Editing a nanobody against an EthD family reductase

Target, an EthD family reductase from Actinomycetes: MYTIVILTRPMAGMGREDFLEHYRTTHYDLATKIPGLLYYQQAEVAHGAEGWGVGDEAFPTHVGLSTYTFASREDAEAGFASAEGVAVDADTGTFMDWPSVLFAPATVIQSFGSPV

Starting nanobody: QVQLVESGGGLVQAGASLRLSCAASGSITDGFILPMGWYRQAPGKQRELVAAIAYDSGSTNYADSVKGRFTISRDRAKNMVYLQMNSLKPEDTAVYYCNFRRYSSSGRYSSWGQGTQVTVSS

Structure prediction before any mutation:
Amino acid sequence: MYTIVILTRPMAGMGREDFLEHYRTTHYDLATKIPGLLYYQQAEVAHGAEGWGVGDEAFPTHVGLSTYTFASREDAEAGFASAEGVAVDADTGTFMDWPSVLFAPATVIQSFGSPV
Amino acid sequence: QVQLVESGGGLVQAGASLRLSCAASGSITDGFILPMGWYRQAPGKQRELVAAIAYDSGSTNYADSVKGRFTISRDRAKNMVYLQMNSLKPEDTAVYYCNFRRYSSSGRYSSWGQGTQVTVSS
Repeated sequence: MYTIVILTRPMAGMGREDFLEHYRTTHYDLATKIPGLLYYQQAEVAHGAEGWGVGDEAFPTHVGLSTYTFASREDAEAGFASAEGVAVDADTGTFMDWPSVLFAPATVIQSFGSPV
Repeated sequence: QVQLVESGGGLVQAGASLRLSCAASGSITDGFILPMGWYRQAPGKQRELVAAIAYDSGSTNYADSVKGRFTISRDRAKNMVYLQMNSLKPEDTAVYYCNFRRYSSSGRYSSWGQGTQVTVSS
């Protein structure tokens, strides 16, 4: 299992609500069509009293947390080479701040349960 | 940063072949390399994907308009990407660009070359 975790924030001039609306609608619809994608999750990072940034400016300001899981690194590459994968990547340029993206490729060690 | 230089464009007659080359220079040693691609832009039109290739696995994808006529390939040792263009048609006339994309520890990168002109006469 090969997992990609991505933390994102709105591009310059875009508010948090507009970012999340695009993220959960347009971007979600594109991402779920990637061939070979086994698991996809979107999460909103909590900020303020309930999350990051409470009392410490050292915390990142990222808003979106995405998880893409494939059977292998090769399957992830093939998925992102597909027409659907190219469309997802192009969409990131319309709402995400590219220079601040935090990216973590990972091998899944263990899993338990269903997040649904 | 990765710098890209396209070459191999020209003026040819319909039915001819051309081979485009894209030389990539700079560091590509970290992160996840998104598929490399050839794009084209005809006058007054949006830039469109022609072909993409996964850097490590070599998996390919083609626009319907070029399937069976164009072949994308890469040489990882030389950091080269190629587009073999056979059975060229006047509708293939465009500026052709190669594109390199990756995620790294310092963000998401996208690099474009300056482009190479392909002109196909009837």

The site spans a helical stretch of the target from R73 to D89, the W98–P105 segment, and strand residues Y2 and I4. Numbering is sequential along each chain, with no antibody scheme. Every structure and binding change here is computed, and none is confirmed by measurement. Each round edits the baseline, the best nanobody so far.

1. Is the L34S variant a stronger or weaker binder than the baseline? Prediction: weaker. In CDR1, L34 rests against target F80. Small, polar serine probably gives up that hydrophobic contact, and the variant cannot be placed reliably.

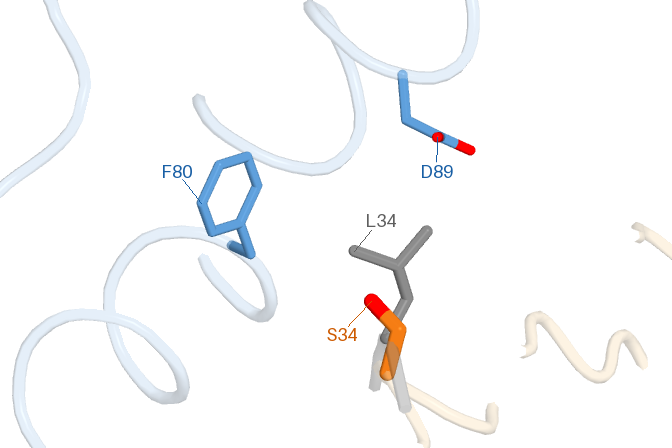
L34S near target F80 and D89, with the old side chain gray, the new one orange and target residues blue. Here and below, any dashes link polar atoms that lie close in one sampled model; the text goes by what most predictions agree on, which may be fewer bonds.

2. Does F32H+R101N+G107M weaken or strengthen binding? Prediction: it weakens it. F32 in CDR1 lies against target Y2, E77, F80 and F103, while R101 in CDR3 forms a salt bridge with target D89. Histidine is more polar and asparagine uncharged, so either may cost binding. Methionine adds bulk to CDR3, and no dependable pose emerges to separate these effects.

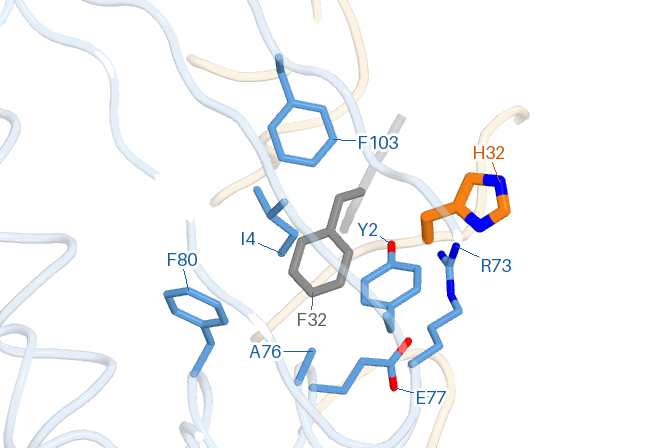
F32H, overlaid on the baseline pose, near target Y2, E77, F80 and F103.

3. G107V: keep or toss? Prediction: toss, as binding worsens. G107 only grazes target W98, P99 and V101. Branched valine may restrict the loop in this setting, though the variant's placement is too uncertain to tell.

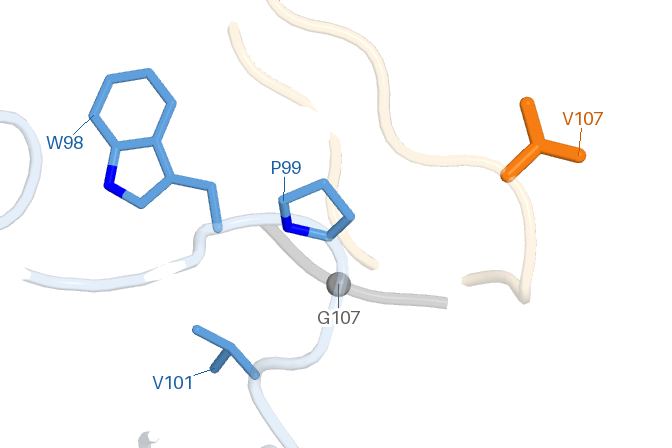
G107V, overlaid on the baseline pose, near target W98, P99 and V101.

4. Is binding gained or reduced with G31V? Prediction: reduced. G31 in CDR1 just brushes target R73, and the variant has no trustworthy pose. The contacts leave the loss unexplained.

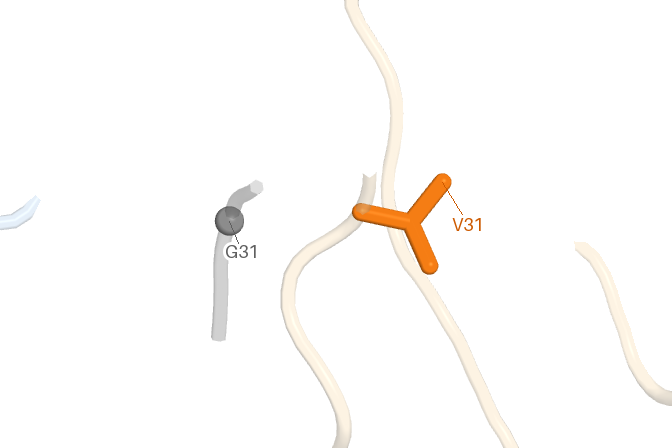
G31V, overlaid on the baseline pose.

5. Is N61H+G107V+S110H a poorer binder than the baseline? Prediction: no, about equivalent, so the baseline stays. The nanobody shifts: position 61 in CDR2 moves from target S82 to A87, V107 meets target F103, and position 110 nearly loses target W98. Framework Y39 gains a hydrogen bond to target A90, while P35 leaves target F80 and A81. Gains and losses seem to cancel, and G107V is tolerated in this company.

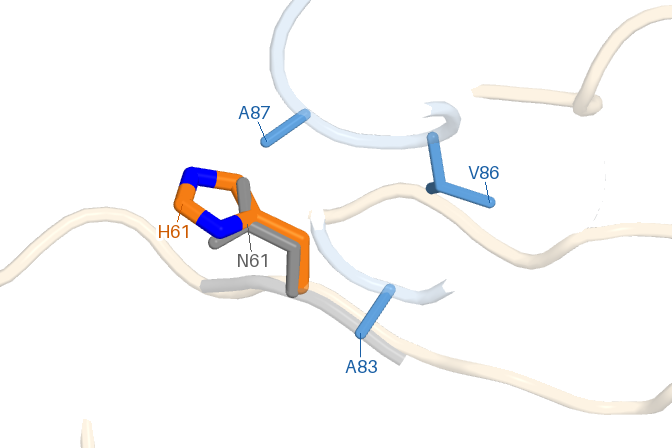
N61H near target A83, V86 and A87, with the old binder overlaid on the new pose.

6. Does F32L+A54L+R108Y improve binding? Prediction: no, binding declines, and the pose is unresolved. Leucine removes the F32 ring and enlarges A54 beside target E77. R108 in CDR3 pairs with target D89 and lies against target W98, and tyrosine cannot supply its charge. Any of these changes could be responsible.

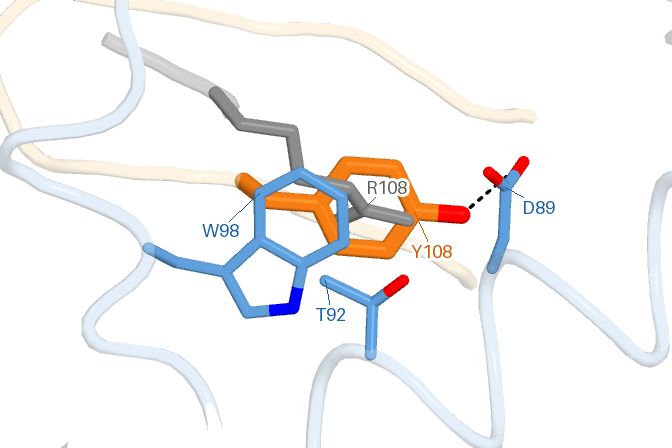
R108Y near target D89, T92 and W98.

7. Is P35Y+S106I+R108L stronger or weaker than the baseline? Prediction: weaker, with no reliable placement. Tyrosine may be too large where P35 in CDR1 meets target F80 and A81. Leucine removes the R108 salt bridge, while S106 has only a faint contact with target P99 to lose.

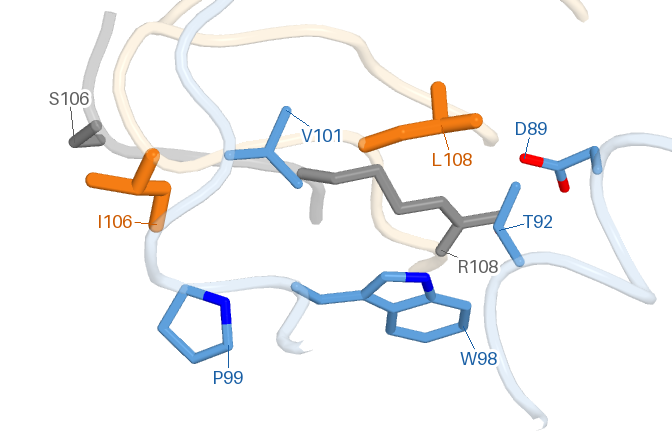
R108L and S106I, overlaid on the baseline pose, near target D89, W98 and P99.

8. Does L34R+Y55H+R101K weaken or strengthen binding? Prediction: it weakens it, leaving the pose uncertain. Arginine brings charge to the hydrophobic contact with target F80. Lysine keeps the charge of R101 but may not match its reach to target D89. Y55 in CDR2 has no consistent target contact.

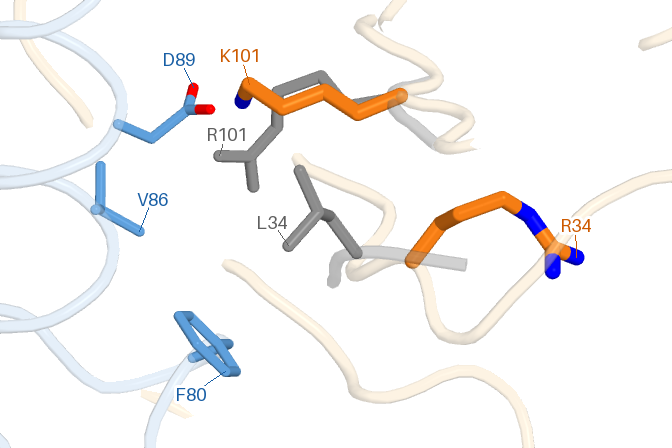
R101K and L34R near target F80, V86 and D89.

9. L34E+S106K+R108S: keep or toss? Prediction: toss, as binding worsens. Positions 34 and 106 become charged, and serine cannot replace R108 against target D89 and W98. Without a dependable pose, the loss cannot be assigned to one edit.

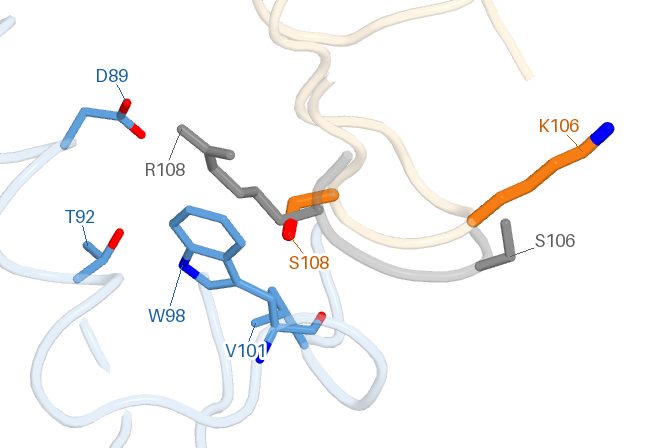
R108S and S106K, overlaid on the baseline pose, near target D89, W98 and V101.

10. Is binding gained or reduced with S104R? Prediction: gained, and this becomes the baseline. Serine and arginine alike only skim target F103, but the neighboring S105 gains a backbone-to-backbone hydrogen bond with it. The benefit is probably indirect, through the shape of CDR3.

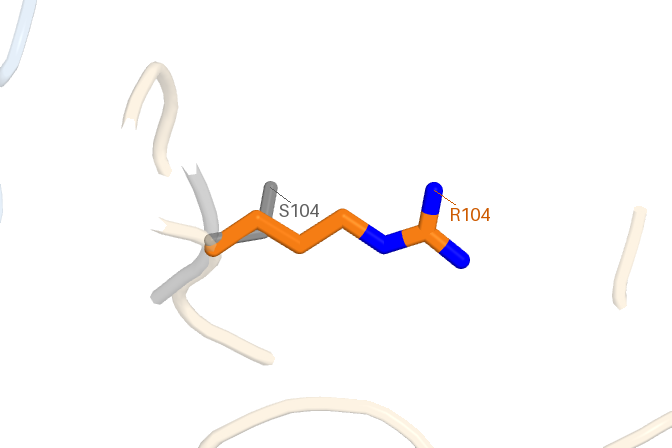
S104R in the nanobody's CDR3.

11. Is F32L+P35S+S105T a poorer binder than the baseline? Prediction: yes, far poorer, with no credible pose. The edits remove the F32 ring from target F80 and F103, put a polar group beside target A81, and add branching at S105, whose backbone bonds to target F103. Each might contribute.

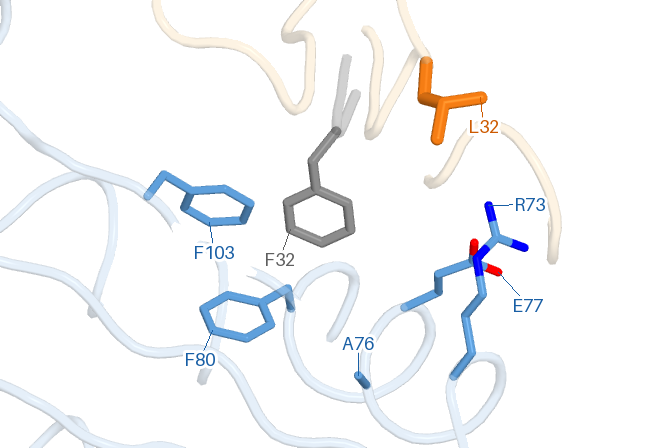
F32L, overlaid on the baseline pose, near target E77, F80 and F103.

12. Does P35I improve binding? Prediction: yes, greatly, and it is carried forward. Proline contacts only target A81 in this baseline, whereas isoleucine reaches target E77, F80 and A81, apparently fitting the helix face better. Nearby, F32 trades target F80 for P105 and gains a backbone hydrogen bond to target R73, and I33 meets target A76. R108 loses its backbone bond to target W98.

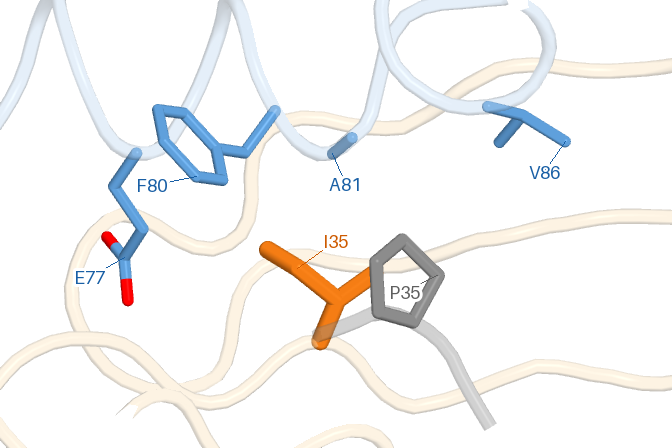
P35I near target E77, F80, A81 and V86.

13. Is L34I+S59R+S106L stronger or weaker than the baseline? Prediction: stronger, and all three edits are kept. In CDR2, R59 retains serine's contact with target A78, reaches target E74 and forms a salt bridge with target D75, suiting this acidic patch. L106 settles against target S100 and L102, where serine made only glancing contact. Position 34, already marginal by now, has no lasting contact as isoleucine. R59 and L106 are plausible contributors, but neither is tested alone.

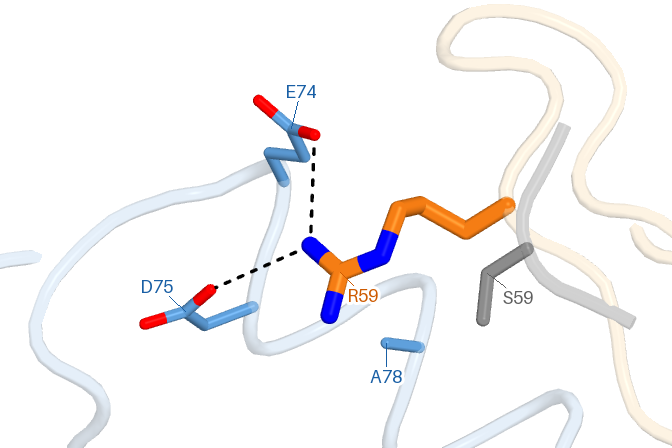
S59R near target E74, D75 and A78.

14. Does I33F weaken or strengthen binding? Prediction: it weakens it. The CDR1 ring keeps isoleucine's contacts with target A76, E77 and F80 and adds target Y2, I4 and R73. However, F32 loses target I4 and its hydrogen bond to target R73. The larger residue seems to displace its neighbor, so more contact need not help.

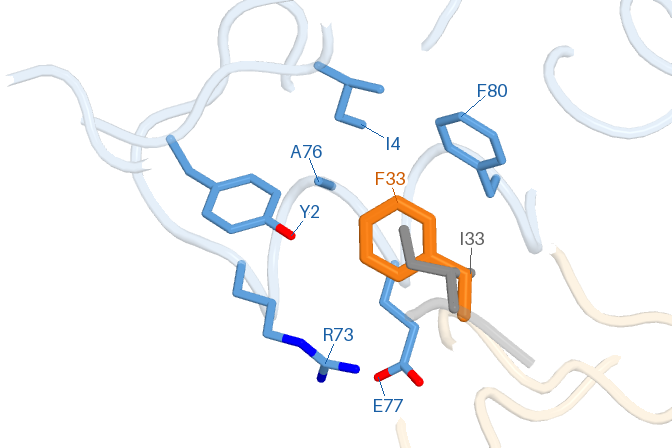
I33F near target Y2, I4, R73, A76, E77 and F80.

15. S57D+R101P+R108K: keep or toss? Prediction: toss, as binding worsens sharply and no pose is convincing. S57 in CDR2 hydrogen-bonds to target E77 and touches target E74, so aspartate probably meets repulsion. Proline removes the R101 bonds to target D89 and the target F80 backbone, and lysine may imitate R108 poorly. Their separate shares are unknown.

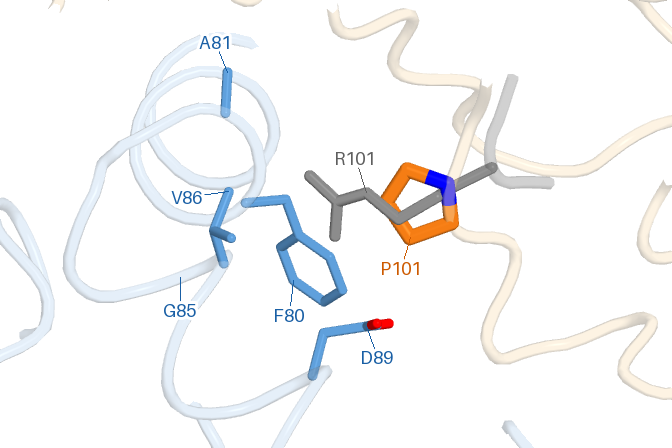
R101P, overlaid on the baseline pose, near target F80, V86 and D89.

16. Is binding gained or reduced with R104E+L106I+G107F? Prediction: greatly reduced. I106 loses leucine's close fit against target S100 and L102, and F107 lacks glycine's backbone hydrogen bond with target V101. Position 104 reverses charge but stays peripheral. Together the edits appear to loosen CDR3, despite new CDR2 hydrogen bonds to target E77.

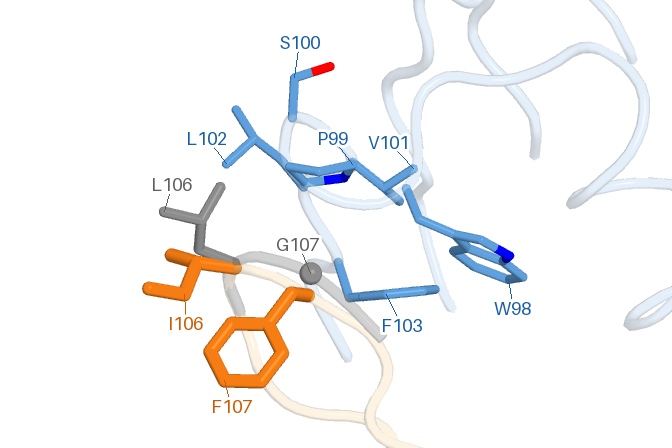
L106I and G107F near target W98, S100, V101, L102 and F103.

17. Is N61L a poorer binder than the baseline? Prediction: yes, poorer. Leucine keeps asparagine's contact with target S82 and adds target A78 and A81, but A52 in CDR2 loses target A81. That trade may be unfavorable, though the contacts do not settle the cause.

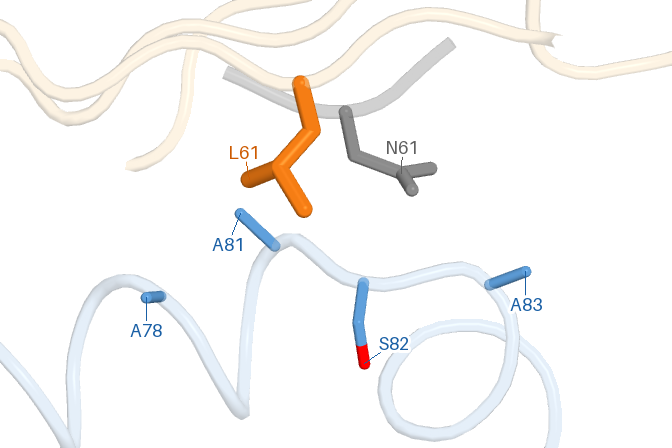
N61L near target A78, A81, S82 and A83.

The best design comes from round 13 and carries L34I+P35I+S59R+S104R+S106L. It has a confidently modelled interface and is predicted to bind far better than the start.

Final nanobody: QVQLVESGGGLVQAGASLRLSCAASGSITDGFIIIMGWYRQAPGKQRELVAAIAYDSGRTNYADSVKGRFTISRDRAKNMVYLQMNSLKPEDTAVYYCNFRRYRSLGRYSSWGQGTQVTVSS

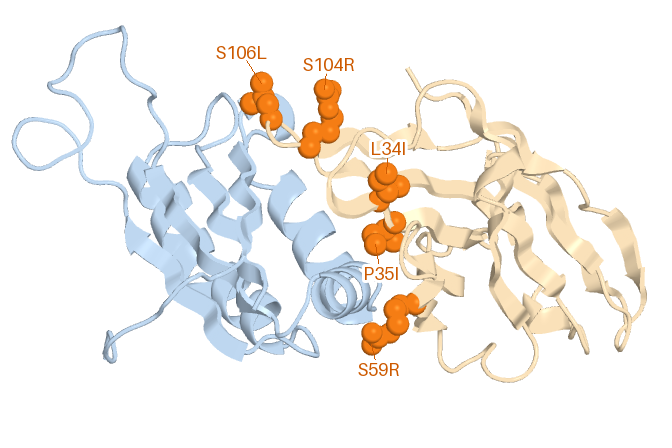
The final complex, with the target pale blue, the binder pale orange and side chains that differ from the start as orange spheres.

The predictions favor a hydrophobic CDR1 against this target: an aromatic F32 at target I4, F103 and P105, with isoleucines at 33 and 35 around target F80. Isoleucine at 35 has the strongest single-edit support. The acidic helix appears to suit arginine at binder 59 for target D75, a small hydrogen-bonding serine at 57 for target E77, and arginines at 101 and 108 for target D89. In CDR3, the predictions favor arginine at 104, leucine at 106, and S105 and G107 bonding through their backbones to target F103 and V101.

They disfavor phenylalanine at binder 33, leucine at 61, valine at 31 and, in the starting design, serine at 34 or valine alone at 107. Replacing F32, R101 or R108, or adding negative charge at 57, also looks best avoided, although that evidence comes only from combined edits.